# Nanobody substitutions against a bacterial DUF86 domain-containing protein

Target, a bacterial DUF86 domain-containing protein or one domain of it: MSKRRDHDYVLDIIEALNRLEAYTADLSYEEFWHDTKTQDAVIRNIEVIGEAVKNLSPRLRRTSPQIPWRDMARARDKLIHHYFGINYEIVWTIATEELKTLQAKIEAVLTDLRQEK

Starting nanobody: EVQLVESGGGLVQPGGSLRLSCAASGFTFSKRPMSWVRQAPGKGLEWVAVIYAYTGRTDYVDSVKGRFTISRDNAKKSLYLQMNSLRAEDTAVYYCARASYFLWQGDDGYFDVRGQGTLVTVSS

Co-folded model of the target and the binder:
């Protein structure tokens, strides 16, 4: 049961990361800053990543300590700045630079889960 | 490979000035926020200043406001810290750091890479 749940949540994380890439691939920061629909879609997928990580088993998180699970779970909290809400430079940098480094690592977790019986 | 190499440290009298430089390589410098952090003898790391990638906004720890200026040159992939009106308590190893919003660890300047440091000594 918990392995099937972890598998499903890891797939959710991968899909959200893929959507972040697709939504931002052809944009500059300046285009993103003026594109409220894309801003909302990007923020939503960062939230999906955080919620999926919160539902992962403690066992999975212990066996993959190289992945910053706590930071991923809190990803939405990092988007808020003291300027009364969401800071879109932070959103952009997390989505286009920082989360991209995790994609191969998360895919390796999925592969390991499929190999366990 | 990400590399950050600091230079410009040295011995200076109180009230003096120094300009620190940092040469960056191995990543797209213009897309990342950058910071300076410092470590005084026997103490932990203290965040000093940050400069944002896209807006160019800067922030400073209160103890250096009005005396230090962080700047960047994206074409040269370089980060700078102009330090004026130096005080003995500014004595520290100064590190160039690539800021990370994602790996934020409270008020410590949320960075994912730093250089080897350059020593600034402010003494009579």
């Amino acid at each position: 049961m918990s392995k099937r749940r972890d598998h499903d949540y890891v797939l959710d994380i991968i899909e959200a990361l893929n959507r972040l890439e697709a939504y931002t691939a052809d944009l500059s920061y300046e285009e993103f800053w003026h594109d409220t629909k894309t801003q909302d879609a990007v923020i939503r997928n960062i939230e999906v990543i955080g919620e999926a990580v919160k539902n992962l088993s403690p066992r999975l998180r212990r066996t993959s300590p190289q992945i910053p699970w706590r930071d991923m779970a809190r990803a939405r909290d990092k988007l808020i700045h003291h300027y009364f809400g969401i800071n879109y430079e932070i959103v952009w940098t997390i989505a286009t630079e920082e989360l991209k480094t995790l994609q191969a690592k998360i895919e390796a977790v999925l592969t390991d889960l499929r190999q366990e019986k | 490979e990400v590399q950050l190499v600091e230079s410009g440290g040295g011995l200076v009298q109180p009230g003096g000035s120094l300009r620190l430089s940092c040469a960056a390589s191995g990543f797209t410098f213009s897309k990342r926020p950058m910071s300076w952090v410092r470590q005084a003898p026997g103490k932990g790391l203290e965040w000093v200043a940050v400069i944002y990638a896209y807006t160019g906004r800067t922030d400073y720890v209160d103890s250096v406001k009005g005396r230090f200026t962080i700047s960047r040159d994206n074409a040269k992939k370089s980060l700078y810290l102009q330090m004026n009106s130096l005080r003995a308590e500014d004595t520290a190893v100064y590190y160039c750091a690539r800021a990370s919003y994602f790996l934020w660890q409270g008020d410590d300047g949320y960075f994912d890479v730093r250089g080897q440091g350059t020593l600034v000594t402010v003494s009579s």

The site is mostly helical. The target's stretch from E89 to L102 presents the acidic E89, E97 and E98 alongside the nonpolar I90, W92 and I94, with D71, A75 and K78 nearby. The nanobody's CDR2 meets E89, CDR1 meets E97 and E98, and CDR3 lies across I94 and reaches toward D71.

Numbering is sequential along each chain and follows no antibody scheme. All structures and binding outcomes here are computed, not measured. Each step makes a substitution in the current lead, the best design so far, and is compared with it.

## CDR1 and CDR2 around the target's glutamates

The first step, Y54K in CDR2, ranks far worse. The tyrosine rests against target Y29, E89 and W92, hydrogen-bonding to W92 and, through the backbone, to E89. The lysine variant cannot be placed reliably on the target. A flexible, charged chain probably cannot stand in for a ring among these aromatics, even with a glutamate nearby.

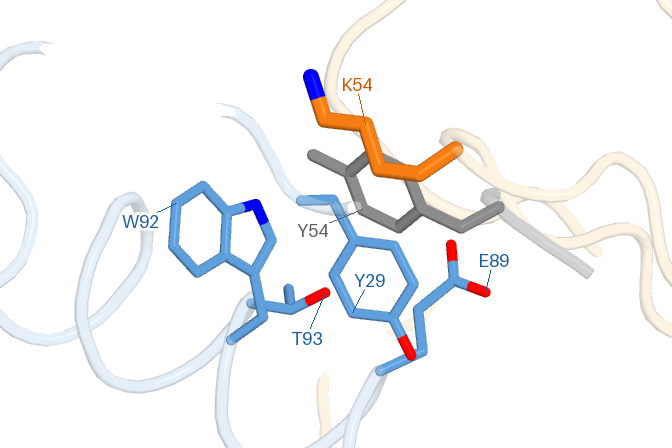
Y54K beside target Y29, E89, W92 and T93, with the old side chain gray, the new one orange and target residues blue. The close-ups each come from a single predicted structure, whose polar contacts are dashed; the text goes by what most predictions agree on, which may be fewer bonds.

With P33Y in CDR1, the modelled interaction gets much weaker. The proline only grazes target T93, yet the variant has no dependable binding mode. Tyrosine may be too bulky here, or the loop may need proline's rigidity.

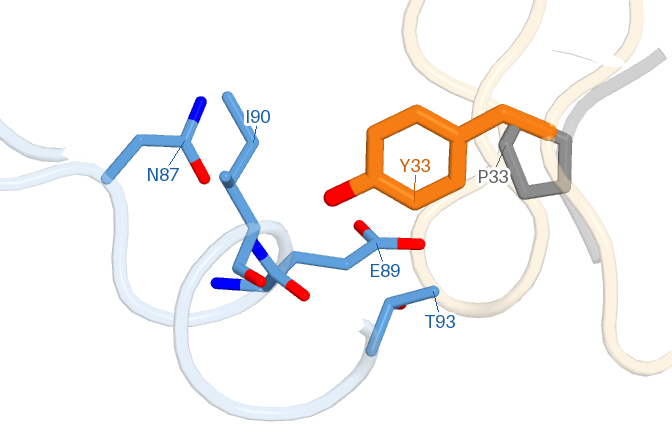
P33Y with target N87, E89, I90 and T93.

K31D, also in CDR1, is predicted to diminish binding sharply. The lysine lies against target E97, so aspartate would bring acid up to acid. Repulsion is a plausible cause, though the variant's placement is too uncertain to show it.

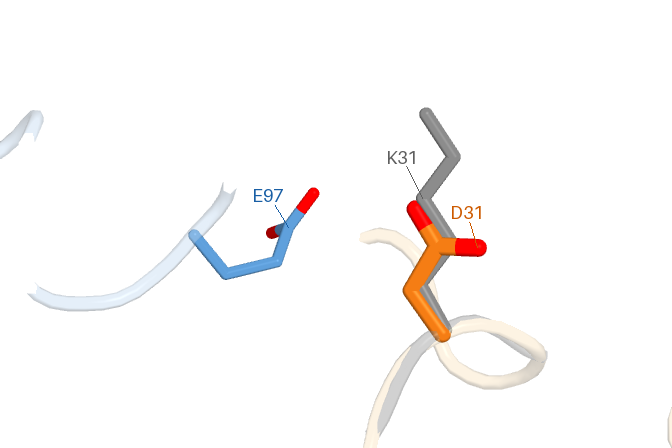
K31D, laid onto the earlier design's pose, beside target E97.

Next door, R32K ranks far worse despite keeping the charge. The arginine leans on target E97 and forms a salt bridge with E98, whereas lysine yields no trustworthy complex. The broad guanidinium group, which donates hydrogen bonds in several directions, seems to matter beyond its charge.

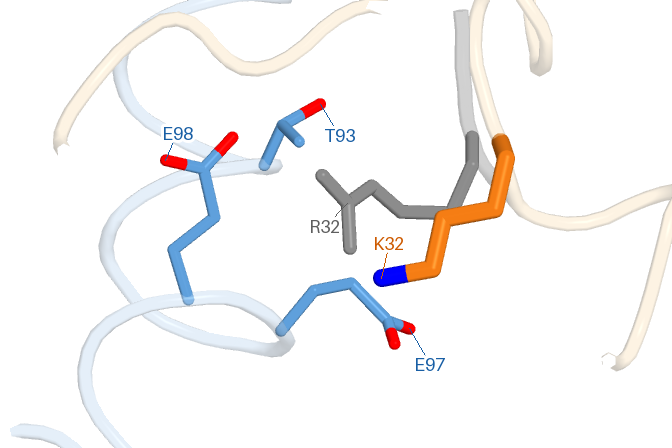
R32K with target T93, E97 and E98.

R57S in CDR2 leaves the ranking about level and is not kept. The arginine just brushes target H81 and serine makes no lasting contact, so there appears to be little to lose.

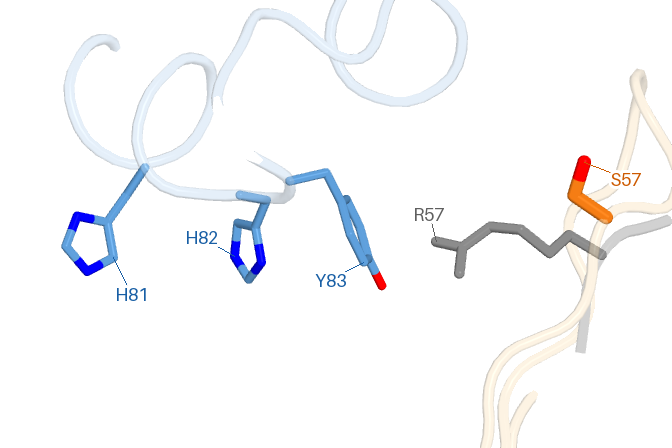
R57S near target H81, H82 and Y83.

Back in CDR1, R32Y makes the modelled interaction far weaker. Tyrosine cannot reproduce the salt bridge to target E98, and the variant has no well-defined position on the target. Together with the lysine result, this suggests that both arginine's charge and its shape count.

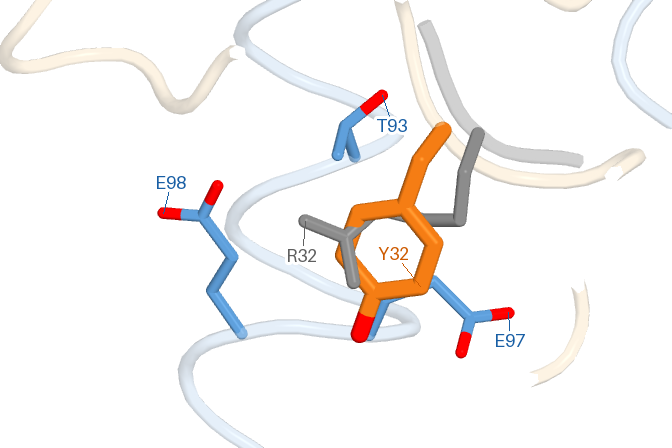
R32Y with target T93, E97 and E98.

## CDR3 across the target's helices

S100R is predicted to diminish binding greatly. The serine hydrogen-bonds to target E98, and no reliable complex emerges with arginine. Its charge would complement the glutamate, but there is probably room only for a small side chain.

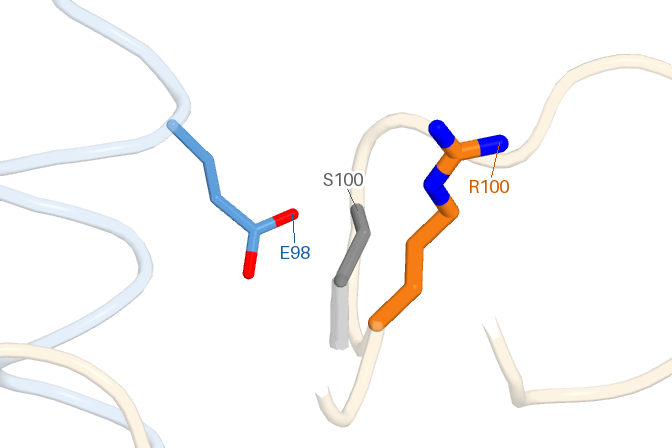
S100R beside target E98.

Y101V ranks worse, so the starting design is still the current lead. Valine keeps the tyrosine's packing against target I90 and I94 and the backbone hydrogen bond to E98, but no longer reaches T93. An unfavorable approach between binder D112 and target E98 also disappears, apparently without making up for the surface the ring covers.

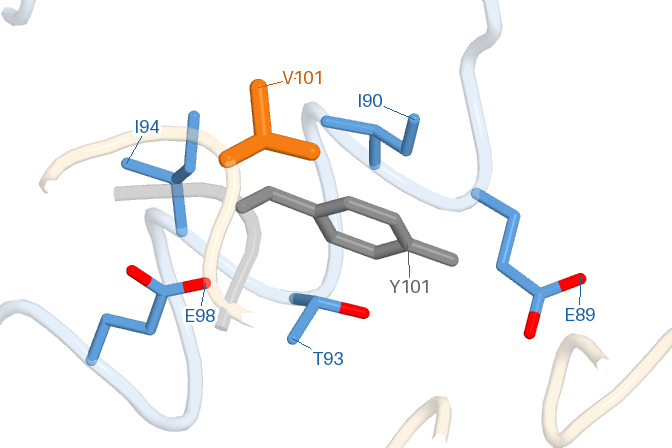
Y101V with target I90, T93, I94 and E98.

F102L ranks far better and becomes the current lead. Phenylalanine contacts target D71, M72, A75, I94, E98, L99 and L102. Leucine packs against just D71 and E98 while preserving the backbone hydrogen bonds to K78 and E98, and binder Q105 gains a hydrogen bond to target D71. Reduced packing hardly explains the gain by itself. Perhaps the ring is crowded, and leucine lets the loop settle more comfortably.

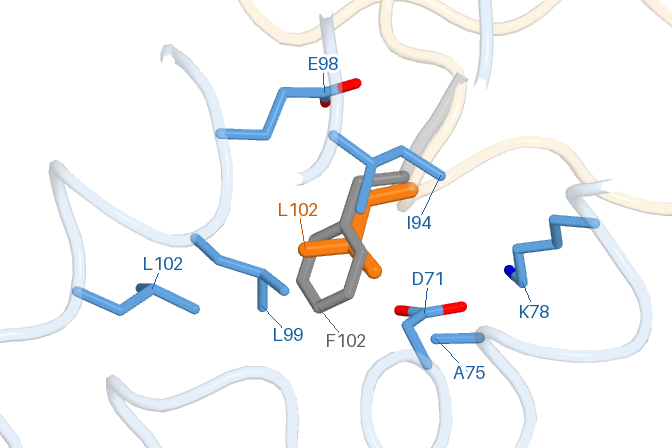
F102L among target D71, A75, K78, I94, E98, L99 and L102.

Y101F is predicted to boost binding and is carried forward with F102L. The ring still covers target I90, T93 and I94, with the backbone bond to E98 intact. Binder L102 now reaches target I94, while binder Q105 lets go of D71. Removing the hydroxyl while retaining the ring plausibly suits this largely nonpolar patch.

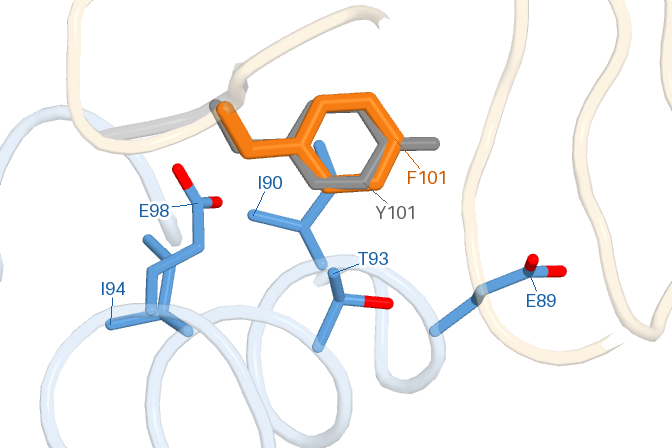
Y101F with target I90, T93, I94 and E98.

After W104S the modelled interaction is essentially unchanged, and tryptophan stays. Either residue makes a backbone hydrogen bond to target K78, which may be why the side chain matters so little. Binder L102 loses its contact with target I94 at no evident cost.

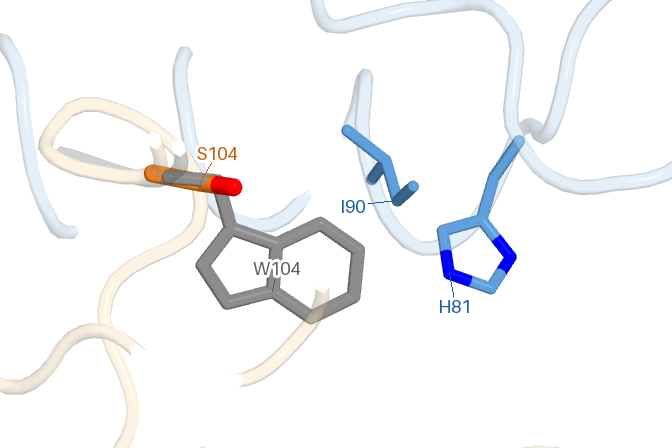
W104S near target H81 and I90.

Farther along CDR3, Y110G makes the modelled interaction stronger and joins the current lead. Neither residue has a consistent contact with the target. Elsewhere, binder Q105 regains its hydrogen bond to target D71, and binder L102 comes away from I94. Glycine may act indirectly through the loop's shape, but the contacts do not establish a cause.

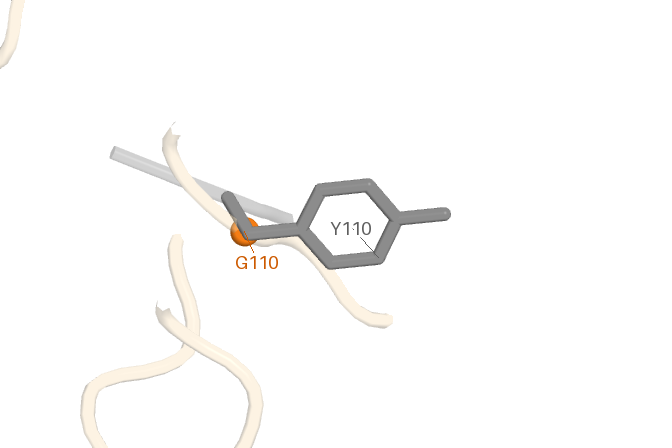
Y110G, with no target residue close enough to draw.

## CDR2 by the histidine loop, CDR1 by target T93

R57S, now tried with the altered CDR3, again ranks about the same and is set aside. Arginine skims target H81, H82 and N87, while serine holds on to none of them. These glancing contacts seem to contribute little.

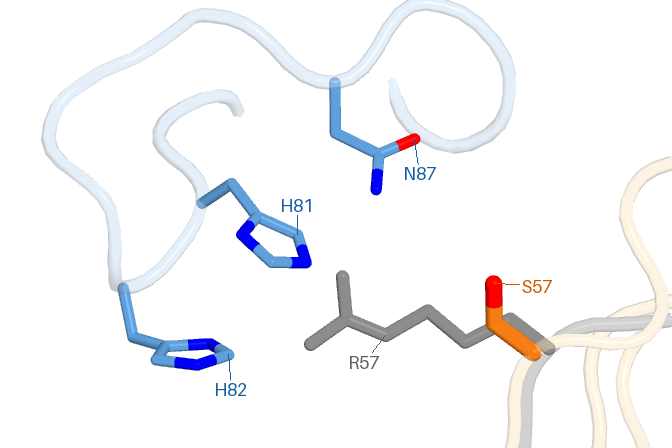
R57S near target H81, H82 and N87.

P33Q ranks worse and is dropped. In the current lead the proline sits against target T93. Glutamine retains that contact and adds hydrogen bonds to E89 and T93, and binder L102 picks up target L99. These additions do not explain the decline. As with tyrosine, the cost may lie in losing a compact residue that constrains the backbone.

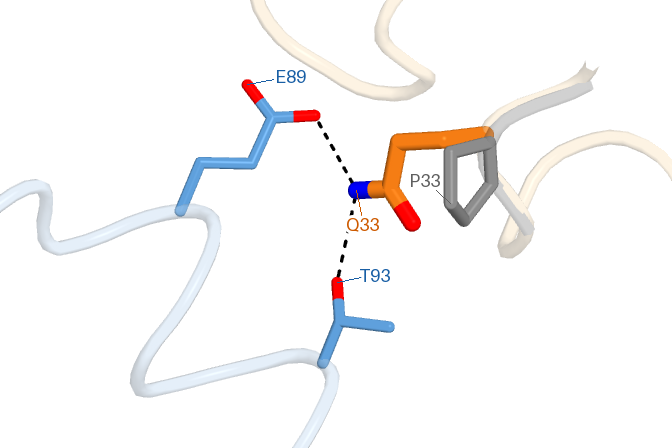
P33Q with target E89 and T93.

Predicted binding hardly moves with R57K, so arginine remains. Light contacts with target H81, H82 and N87 give way to similarly light ones with Y83 and N87, as might be expected at the rim of an interface.

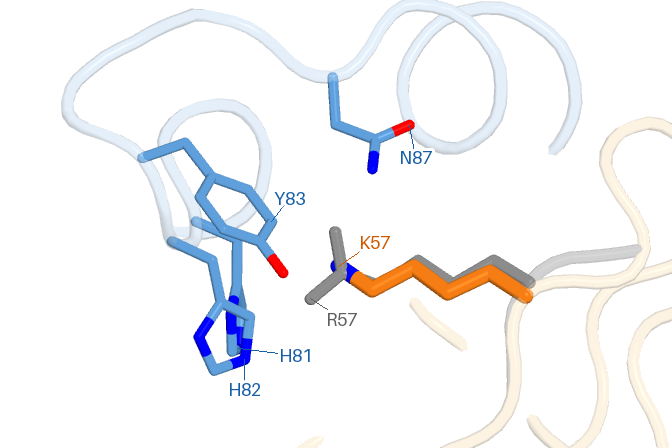
R57K near target H81, H82, Y83 and N87.

R57N also ranks about level with the current lead and is not adopted. Asparagine gives up arginine's faint contacts with the target's histidine loop and forms no stable ones. Among the polar residues tried here, neither length nor positive charge appears important.

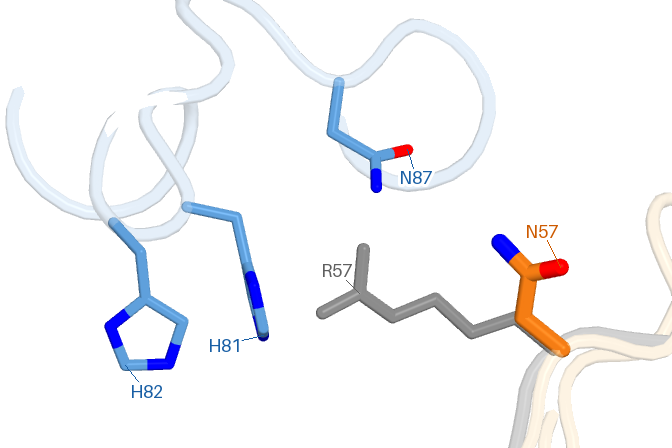
R57N near target H81, H82 and N87.

## CDR3 between target D71 and E98

L102V in the binder is predicted to diminish binding substantially, and leucine stays. Valine keeps the contacts with target E98 but trades D71 for A75 and I94, and the backbone bond to K78 passes to binder F101. Binder L103 leaves target P68, and binder Q105 loses D71, although binder D112 no longer sits close to E98. The short, beta-branched side chain seems to shift how the loop lies. Leucine may offer reach that valine lacks without phenylalanine's bulk.

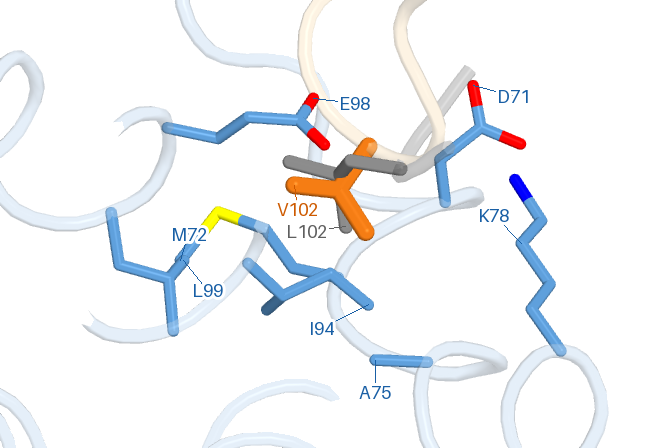
L102V among target D71, M72, A75, K78, I94, E98 and L99.

## The interface as a whole

The best design carries Y101F, F102L and Y110G, all in CDR3. It ranks far better than the start, and its interface is predicted with confidence.

Final nanobody: EVQLVESGGGLVQPGGSLRLSCAASGFTFSKRPMSWVRQAPGKGLEWVAVIYAYTGRTDYVDSVKGRFTISRDNAKKSLYLQMNSLRAEDTAVYYCARASFLLWQGDDGGFDVRGQGTLVTVSS

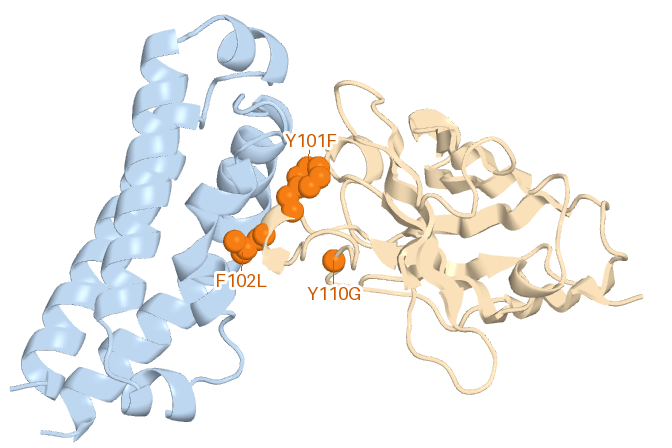
The final complex, with the target pale blue, the binder pale orange and side chains that differ from the start as orange spheres.

In CDR1 and CDR2, the predictions favor a binder that complements the target's glutamates: K31 against E97, arginine specifically at 32 for E98, and Y52 through T55 around E89, with the Y54 ring against target Y29 and W92. They also prefer proline at 33, even over a residue that adds hydrogen bonds.

In CDR3 they favor a small hydrogen-bonding residue at 100 for target E98, a nonpolar ring at 101 over I90, T93 and I94, and leucine at 102, with backbone bonds to target K78 and E98. Glycine at 110 helps, apparently indirectly, while binder positions 57 and 104 tolerate the substitutions tried.

The predictions argue against an acid at binder position 31, lysine or tyrosine at 32, larger residues at 33 or 100, lysine at 54, valine at 101, and either valine or phenylalanine at 102. On this surface, side-chain fit appears to count for more than added charge or extra contacts.